Minibinder variants against a Lactobacillaceae serine O-acetyltransferase

Target, serine O-acetyltransferase: MDNLKTLIKKDCAAYSGMNWQDVKFNHILVRYIKTPGFKVTCHMRYLNKISHHKGLLYFLERIHYRNLQVKYGIQIGYKLTVGGGFSINHYGGIVIGQSAHIGQNFNIRHNTTIGHVNGKNPTIGNNVTLGADVDIIGGITIGDDAMVGAGAVVVKDVAPHEIVAGNPAKVIGHTKGHPQI

Starting binder: ESRFIQVFAFIADKPSLESQLAYIEENLKELDKFTKDEQMHLRQFAKEAKGLNLNDIKDLAIEFIGRFYRYKQAQ

The two are predicted to dock like this:
Amino acid sequence: MDNLKTLIKKDCAAYSGMNWQDVKFNHILVRYIKTPGFKVTCHMRYLNKISHHKGLLYFLERIHYRNLQVKYGIQIGYKLTVGGGFSINHYGGIVIGQSAHIGQNFNIRHNTTIGHVNGKNPTIGNNVTLGADVDIIGGITIGDDAMVGAGAVVVKDVAPHEIVAGNPAKVIGHTKGHPQI
Amino acid sequence: ESRFIQVFAFIADKPSLESQLAYIEENLKELDKFTKDEQMHLRQFAKEAKGLNLNDIKDLAIEFIGRFYRYKQAQ
């Protein structure tokens, strides 16, 4: 499990495509100032870390995090299980329930909802990319390297490397390999 | 099996603006391997991608995946 510093470096690197190990403090500072999504994930991860000791810092950070969520319309529960390299393009209309389980290098955009149905939570693998206006609802699994086209409503499992689009989402292609011949 | 959708997925996954632009140009040189509808969408993509940075081209590529699917459903 990555420590806070490593998670923040991986998030930062995801926006520029640089190797996370080359991320320096100046890269983090510039990204934090320029990119609301990165600022939010920084504070989400920090709040998660300090939530083990619910003292004054935790209380103040919860208030600050709530204010960031309202300001940018990025509502992500701070207990969310999500790997490093989490990047958010744009902002606004984002709701992610903290009971989801999400892998590394998750990339999302505005107007995106990830939520449970009847206590059944989504599981999302590594290197998954969502377009804008995507809904992922219920106890479904989205496999590694899948890509979800803008406007899709995902209510069934998505296999690794599948590209899905539409409402309801249907497989329309694959991110790797040769299409079937 | 349509390779056209994979073009946008590959563009979205490129690590740099240079690699995105190279891949776009590669596919524009091979337009005759695509259907007329696919050619139209690829040309429109290239037009809209002018002057965009890495992240904006990635956004556009993912948008075109959805846009092309919706177009085909309307046929």

All structures and binding effects below were inferred by computation, not observed experimentally.

The binder mutation p.Asp13Leu increased predicted affinity over the starting design. Asp13, in helix 1, had no stable contact, whereas leucine packed against target Met147 and Thr175. Either the added packing or the removal of a negative charge may have helped. This variant became the parent, the best design so far and the basis for further mutations.

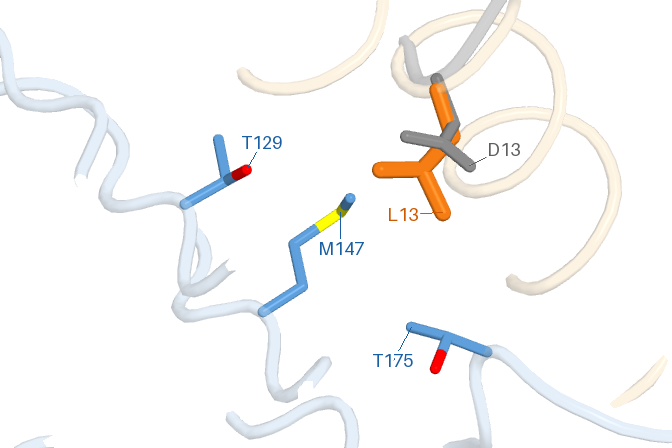
Binder p.Asp13Leu with target Thr129, Met147 and Thr175, showing the old side chain in gray, the new one in orange and target residues in blue. Throughout, dashed lines are the polar contacts of just the one model drawn; some don't hold up in repeat predictions, and the text doesn't count them.

With p.Leu13Asn, predicted binding was about the same. Asparagine only grazed target Met147 and Thr175, which suggested that losing the aspartate had mattered more than gaining leucine's packing. The parent kept Leu13.

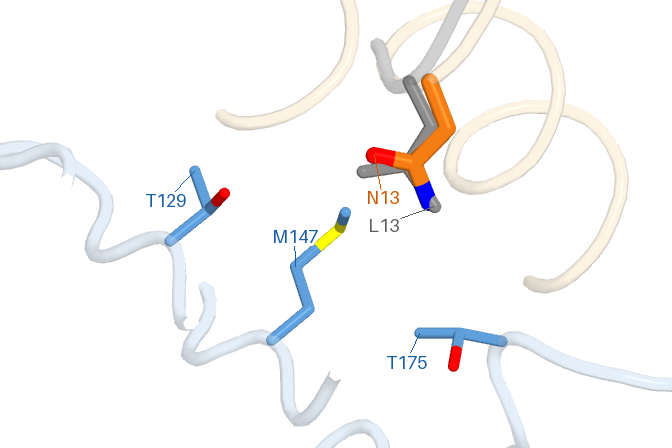
Binder p.Leu13Asn with target Thr129, Met147 and Thr175.

The pair p.Pro15Asp/p.Leu54Ala was predicted to be harmless and was not kept. Loop residue Pro15 had brushed target Gly17, and Leu54 in helix 4 had brushed target Ser16 and Gly17. Neither replacement held a contact, so these light touches seemed dispensable.

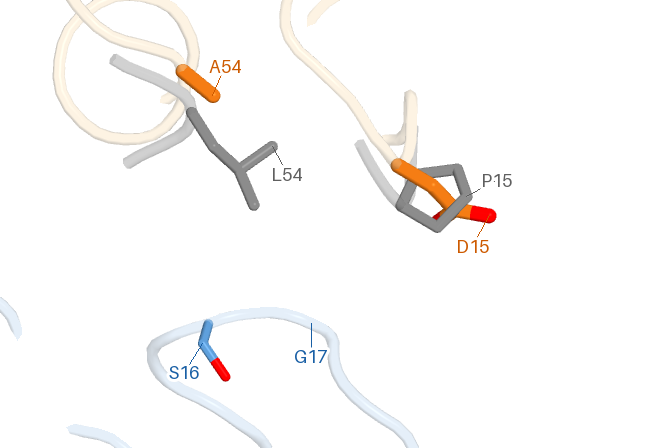
Binder p.Pro15Asp/p.Leu54Ala with target Ser16 and Gly17.

Variant p.Tyr69Ile underperformed the parent in silico and was dropped. Tyr69, in helix 4, had rested against target Ala165, Gly166 and Ile172, but the variant could not be placed reliably on the target. A branched aliphatic side chain may have been a poor substitute for a flat ring on this surface.

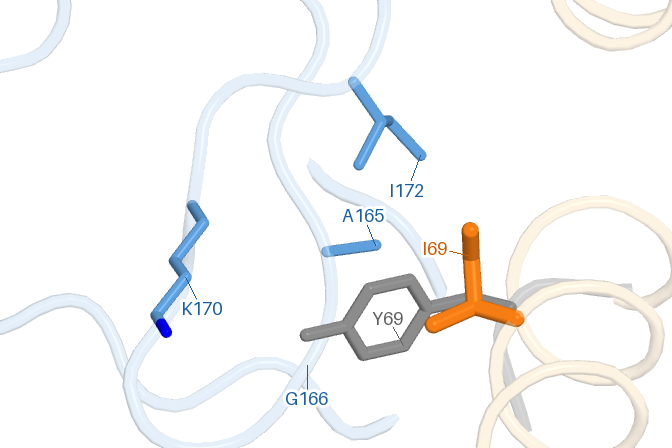
Binder p.Tyr69Ile with target Ala165, Gly166, Lys170 and Ile172.

The charge reversal p.Arg3Glu left predicted affinity essentially unchanged. Arg3, in helix 1, had hydrogen-bonded to the backbone of target Gln180 and Ile181. Glutamate lost those bonds, while binder Ser2 gained a backbone hydrogen bond with target Ile172, possibly compensating. Arg3 stayed.

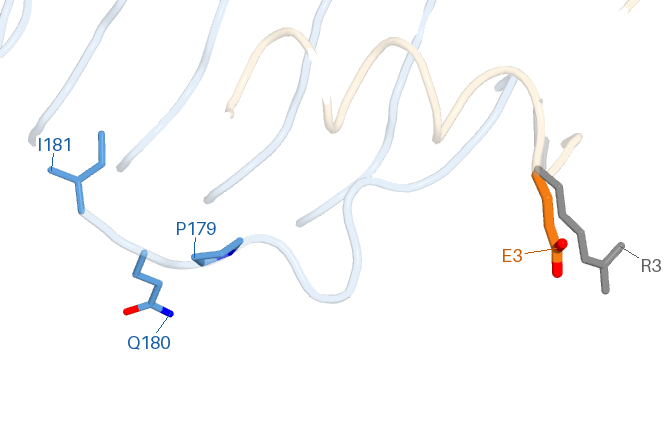
Binder p.Arg3Glu with target Pro179, Gln180 and Ile181.

Mutation p.Phe10Ala was neutral in silico and was not adopted. Removing this ring from helix 1 ended its packing on target Thr175, and binder Ala9 lost contact with target Ile163. Neither contact appeared essential.

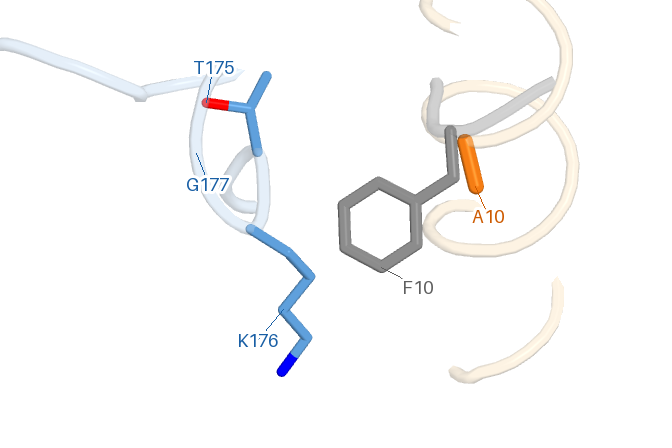
Binder p.Phe10Ala with target Thr175, Lys176 and Gly177.

For p.Ser2Leu/p.Ile62Gln, predicted binding was weaker, and the parent stood. Loop residue Ser2 had only skimmed target Ile172, while Ile62 in helix 4 had packed against target Thr129 and Gly131. The variant gave no trustworthy bound structure. A polar amide at a packing position was the likelier cause, although the two mutations were not separated.

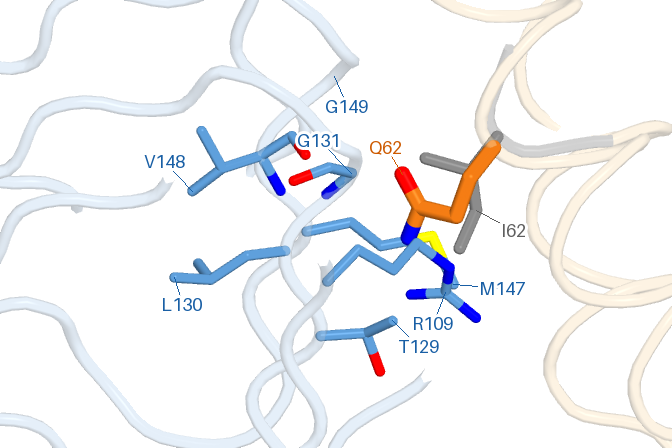
Binder p.Ile62Gln with target Arg109, Thr129, Leu130, Gly131, Met147, Val148 and Gly149.

Variant p.Arg3Lys was predicted to bind about as well as the parent, which was retained. Lysine preserved the charge but not arginine's contacts with target Gln180 and Ile181. Together with the glutamate result, this suggested that position 3 contributed little.

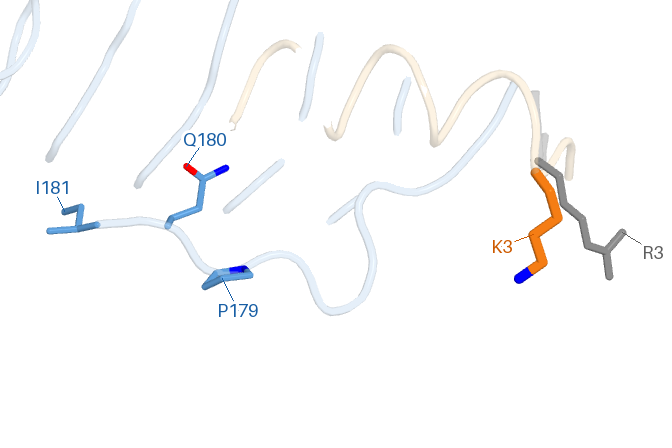
Binder p.Arg3Lys with target Pro179, Gln180 and Ile181.

The combination p.Phe8Met/p.Tyr69His outperformed the parent in silico and replaced it. Position 8, in helix 1, had no lasting target contact with either side chain. His69 kept a flat ring against target Ala165 and Ile172 but no longer packed on Gly166, and binder Gln6 lost its hydrogen bonds to the backbone of target His174 and Lys176. The contacts did not explain the gain, and neither mutation could be credited alone.

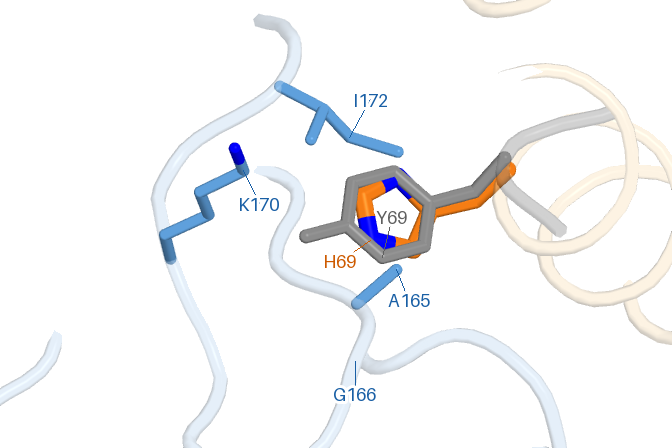
Binder p.Tyr69His with target Ala165, Gly166, Lys170 and Ile172.

With p.Glu30Asp/p.Lys58Tyr, predicted affinity decreased sharply, and both mutations were discarded. Glu30, in helix 2, had no regular target partner, while Lys58 in helix 4 had lightly touched target Asn107, Arg109 and Thr129. A bulky ring might have crowded that patch, but without a dependable model of the complex or single mutants, the cause remained open.

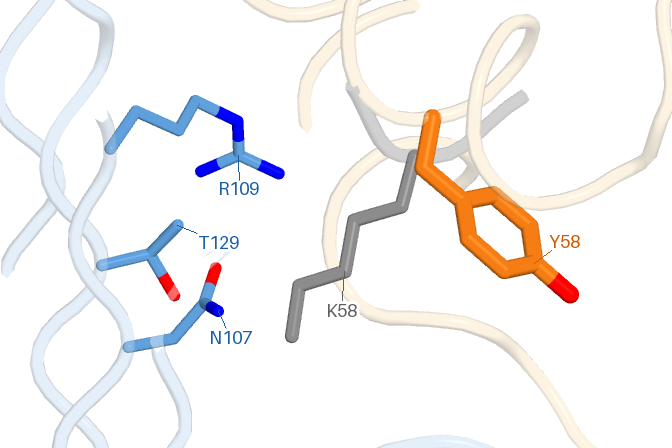
Binder p.Lys58Tyr with target Asn107, Arg109 and Thr129.

Variant p.Leu13Arg/p.Leu54Phe roughly matched the parent in silico and was set aside. Arg13 formed a salt bridge with target Asp145, and Phe54 packed against target Ser16 and Gly17. Losses elsewhere, including the hydrogen bond from binder Asp59 to target Asn89, may have offset these gains. The nearby target Asp145 also suggested charge repulsion as a reason why binder Asp13 had been less favorable.

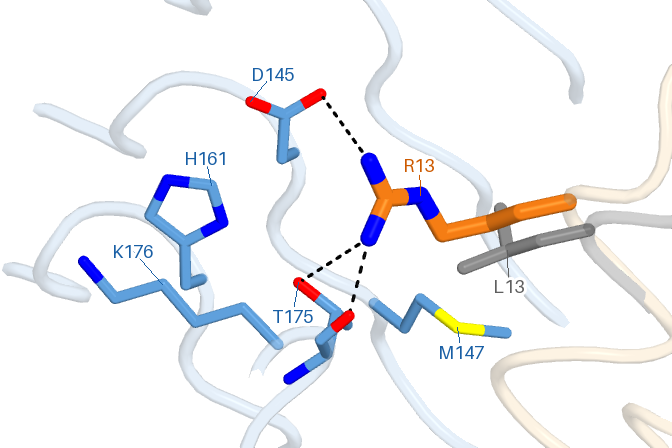
Binder p.Leu13Arg with target Asp145, Met147, His161, Thr175 and Lys176.

The pair p.Gln6Leu/p.Asn27Gln made no clear difference to predicted binding. Position 6, in helix 1, traded a faint contact with target His174 for packing on target His178 and Ile181, and Gln27 in helix 2 just reached the latter. Extra contact with the target's C-terminal tail seemed to offer little, and the parent was unchanged.

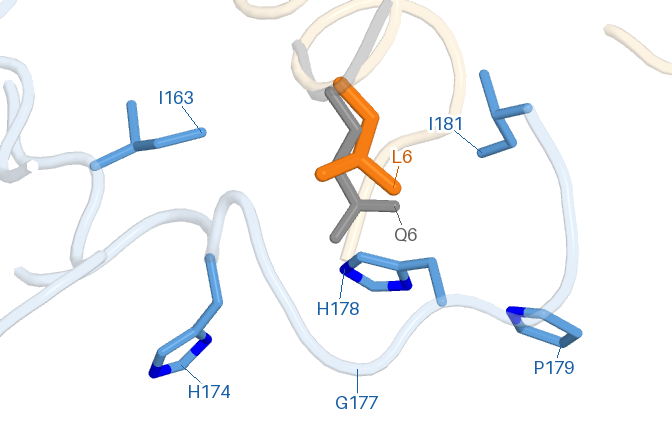
Binder p.Gln6Leu with target Ile163, His174, Gly177, His178, Pro179 and Ile181.

Mutation p.Ile5Met was predicted to be very harmful and was rejected. Ile5, in helix 1, had packed against both Ile163 and Ile172 of the target. Methionine held only target Ile172, and binder His69 lost its own contact with that residue. The compact, branched isoleucine probably fitted this hydrophobic patch in a way that a flexible chain could not.

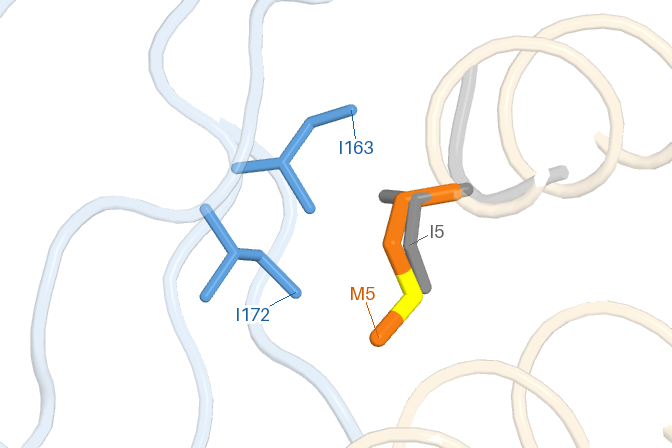
Binder p.Ile5Met with target Ile163 and Ile172.

Variant p.Gln73Trp was predicted to bind worse, so Gln73 remained. Neither side chain at this helix 4 position engaged the target consistently, leaving the decrease unexplained by contacts.

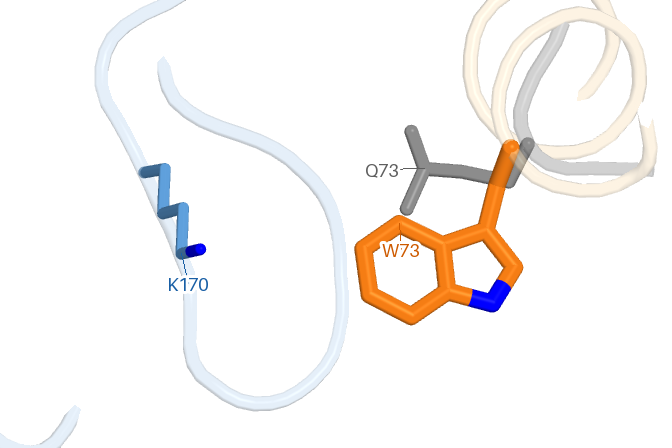
Binder p.Gln73Trp with target Lys170.

With p.Ile62Leu, predicted binding was much stronger, and the variant became the parent. Leucine kept the packing on target Thr129, Gly131 and Met147 and also reached target Arg109. Its backbone formed a hydrogen bond with that of target Ala150, while binder Arg70 lost its bond there. Moving the side-chain branch one carbon outward may have let helix 4 seat more snugly.

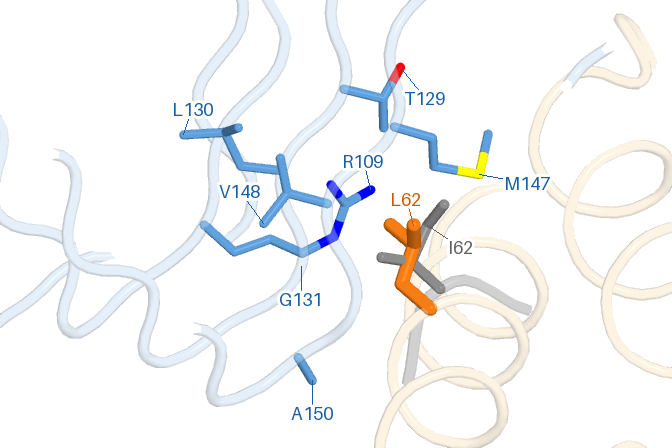
Binder p.Ile62Leu with target Arg109, Thr129, Leu130, Gly131, Met147, Val148 and Ala150.

The combination p.Phe10Asn/p.Asp59Tyr decreased predicted affinity and was not kept. Asp59, in helix 4, had hydrogen-bonded to target Asn89 and His90 and formed a salt bridge with target Arg109. Tyrosine replaced that network with packing on target His110, while position 10 lost only marginal contacts. Since alanine had been tolerated at position 10, the missing carboxylate was the more plausible cause, though it was not tested alone.

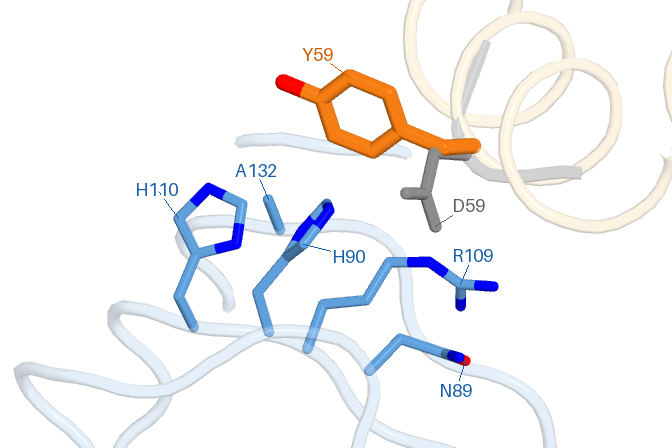
Binder p.Asp59Tyr with target Asn89, His90, Arg109, His110 and Ala132.

Variant p.Ile65Val underperformed in silico, and the parent kept Ile65. This helix 4 residue had packed against target Met147, Gly149 and Ile163, of which valine retained only Gly149. One carbon fewer apparently put both hydrophobic side chains out of reach.

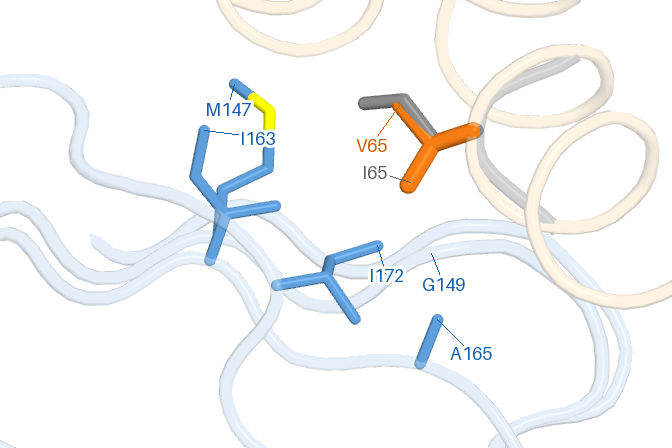
Binder p.Ile65Val with target Met147, Gly149, Ile163, Ala165 and Ile172.

The pair p.Ala12Val/p.Pro15Lys was predicted to be helpful and was carried forward. Ala12, in helix 1, had scarcely reached target Met147, whereas valine packed on it and on target Thr129, although binder Ile65 lost its contact with that methionine. Lys15, like proline, only brushed target Ser16 and Gly17. Fuller packing at position 12 was a plausible explanation, but neither mutation was isolated.

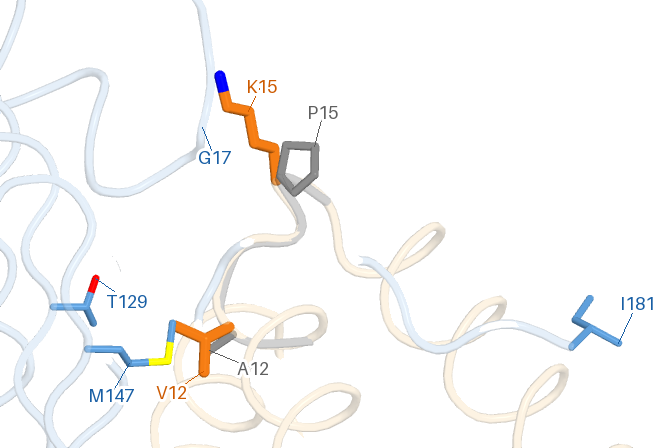
Binder p.Ala12Val/p.Pro15Lys with target Gly17, Thr129, Met147 and Ile181.

The best design overall carried p.Phe8Met/p.Ala12Val/p.Asp13Leu/p.Pro15Lys/p.Ile62Leu/p.Tyr69His. It was predicted to bind far better than the starting design, and its interface was modelled with confidence.

Final binder: ESRFIQVMAFIVLKKSLESQLAYIEENLKELDKFTKDEQMHLRQFAKEAKGLNLNDIKDLALEFIGRFHRYKQAQ

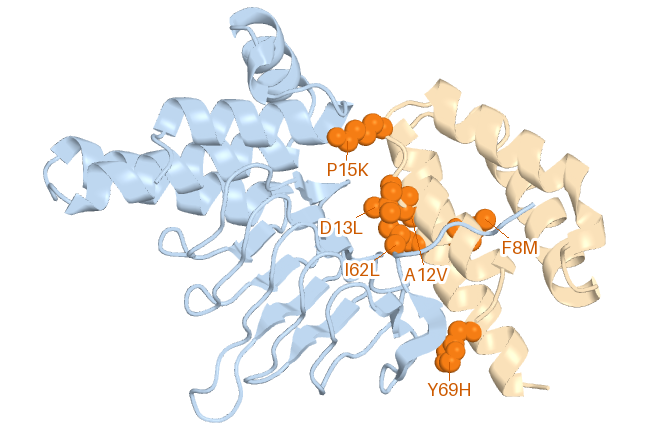
The whole final complex, with the target in pale blue, the binder in pale orange and side chains that differ from the start as orange spheres.

Overall, the predictions favored closely fitted hydrophobic side chains from binder helices 1 and 4 against target Thr129, Met147, Ile163 and Ile172. Shape mattered: isoleucine was preferred to methionine at binder position 5, leucine to isoleucine at 62, and isoleucine to valine at 65. Binder Ala9 and Val12 completed this patch, with a flat ring, histidine or tyrosine, favored at 69. Beside it, binder Asp59 supplied an apparent polar anchor to target Asn89, His90 and Arg109. Binder position 13 accepted neutral or positive residues, while changes at 3, 6, 10 and 54 were tolerated without predicted gain.

The predictions argued against aspartate at binder position 13, methionine at 5, a shorter side chain at 65, isoleucine at 69 and tryptophan at 73. Glutamine at 62 and tyrosine at 58 or 59 also looked unfavorable, though that evidence came only from paired mutations.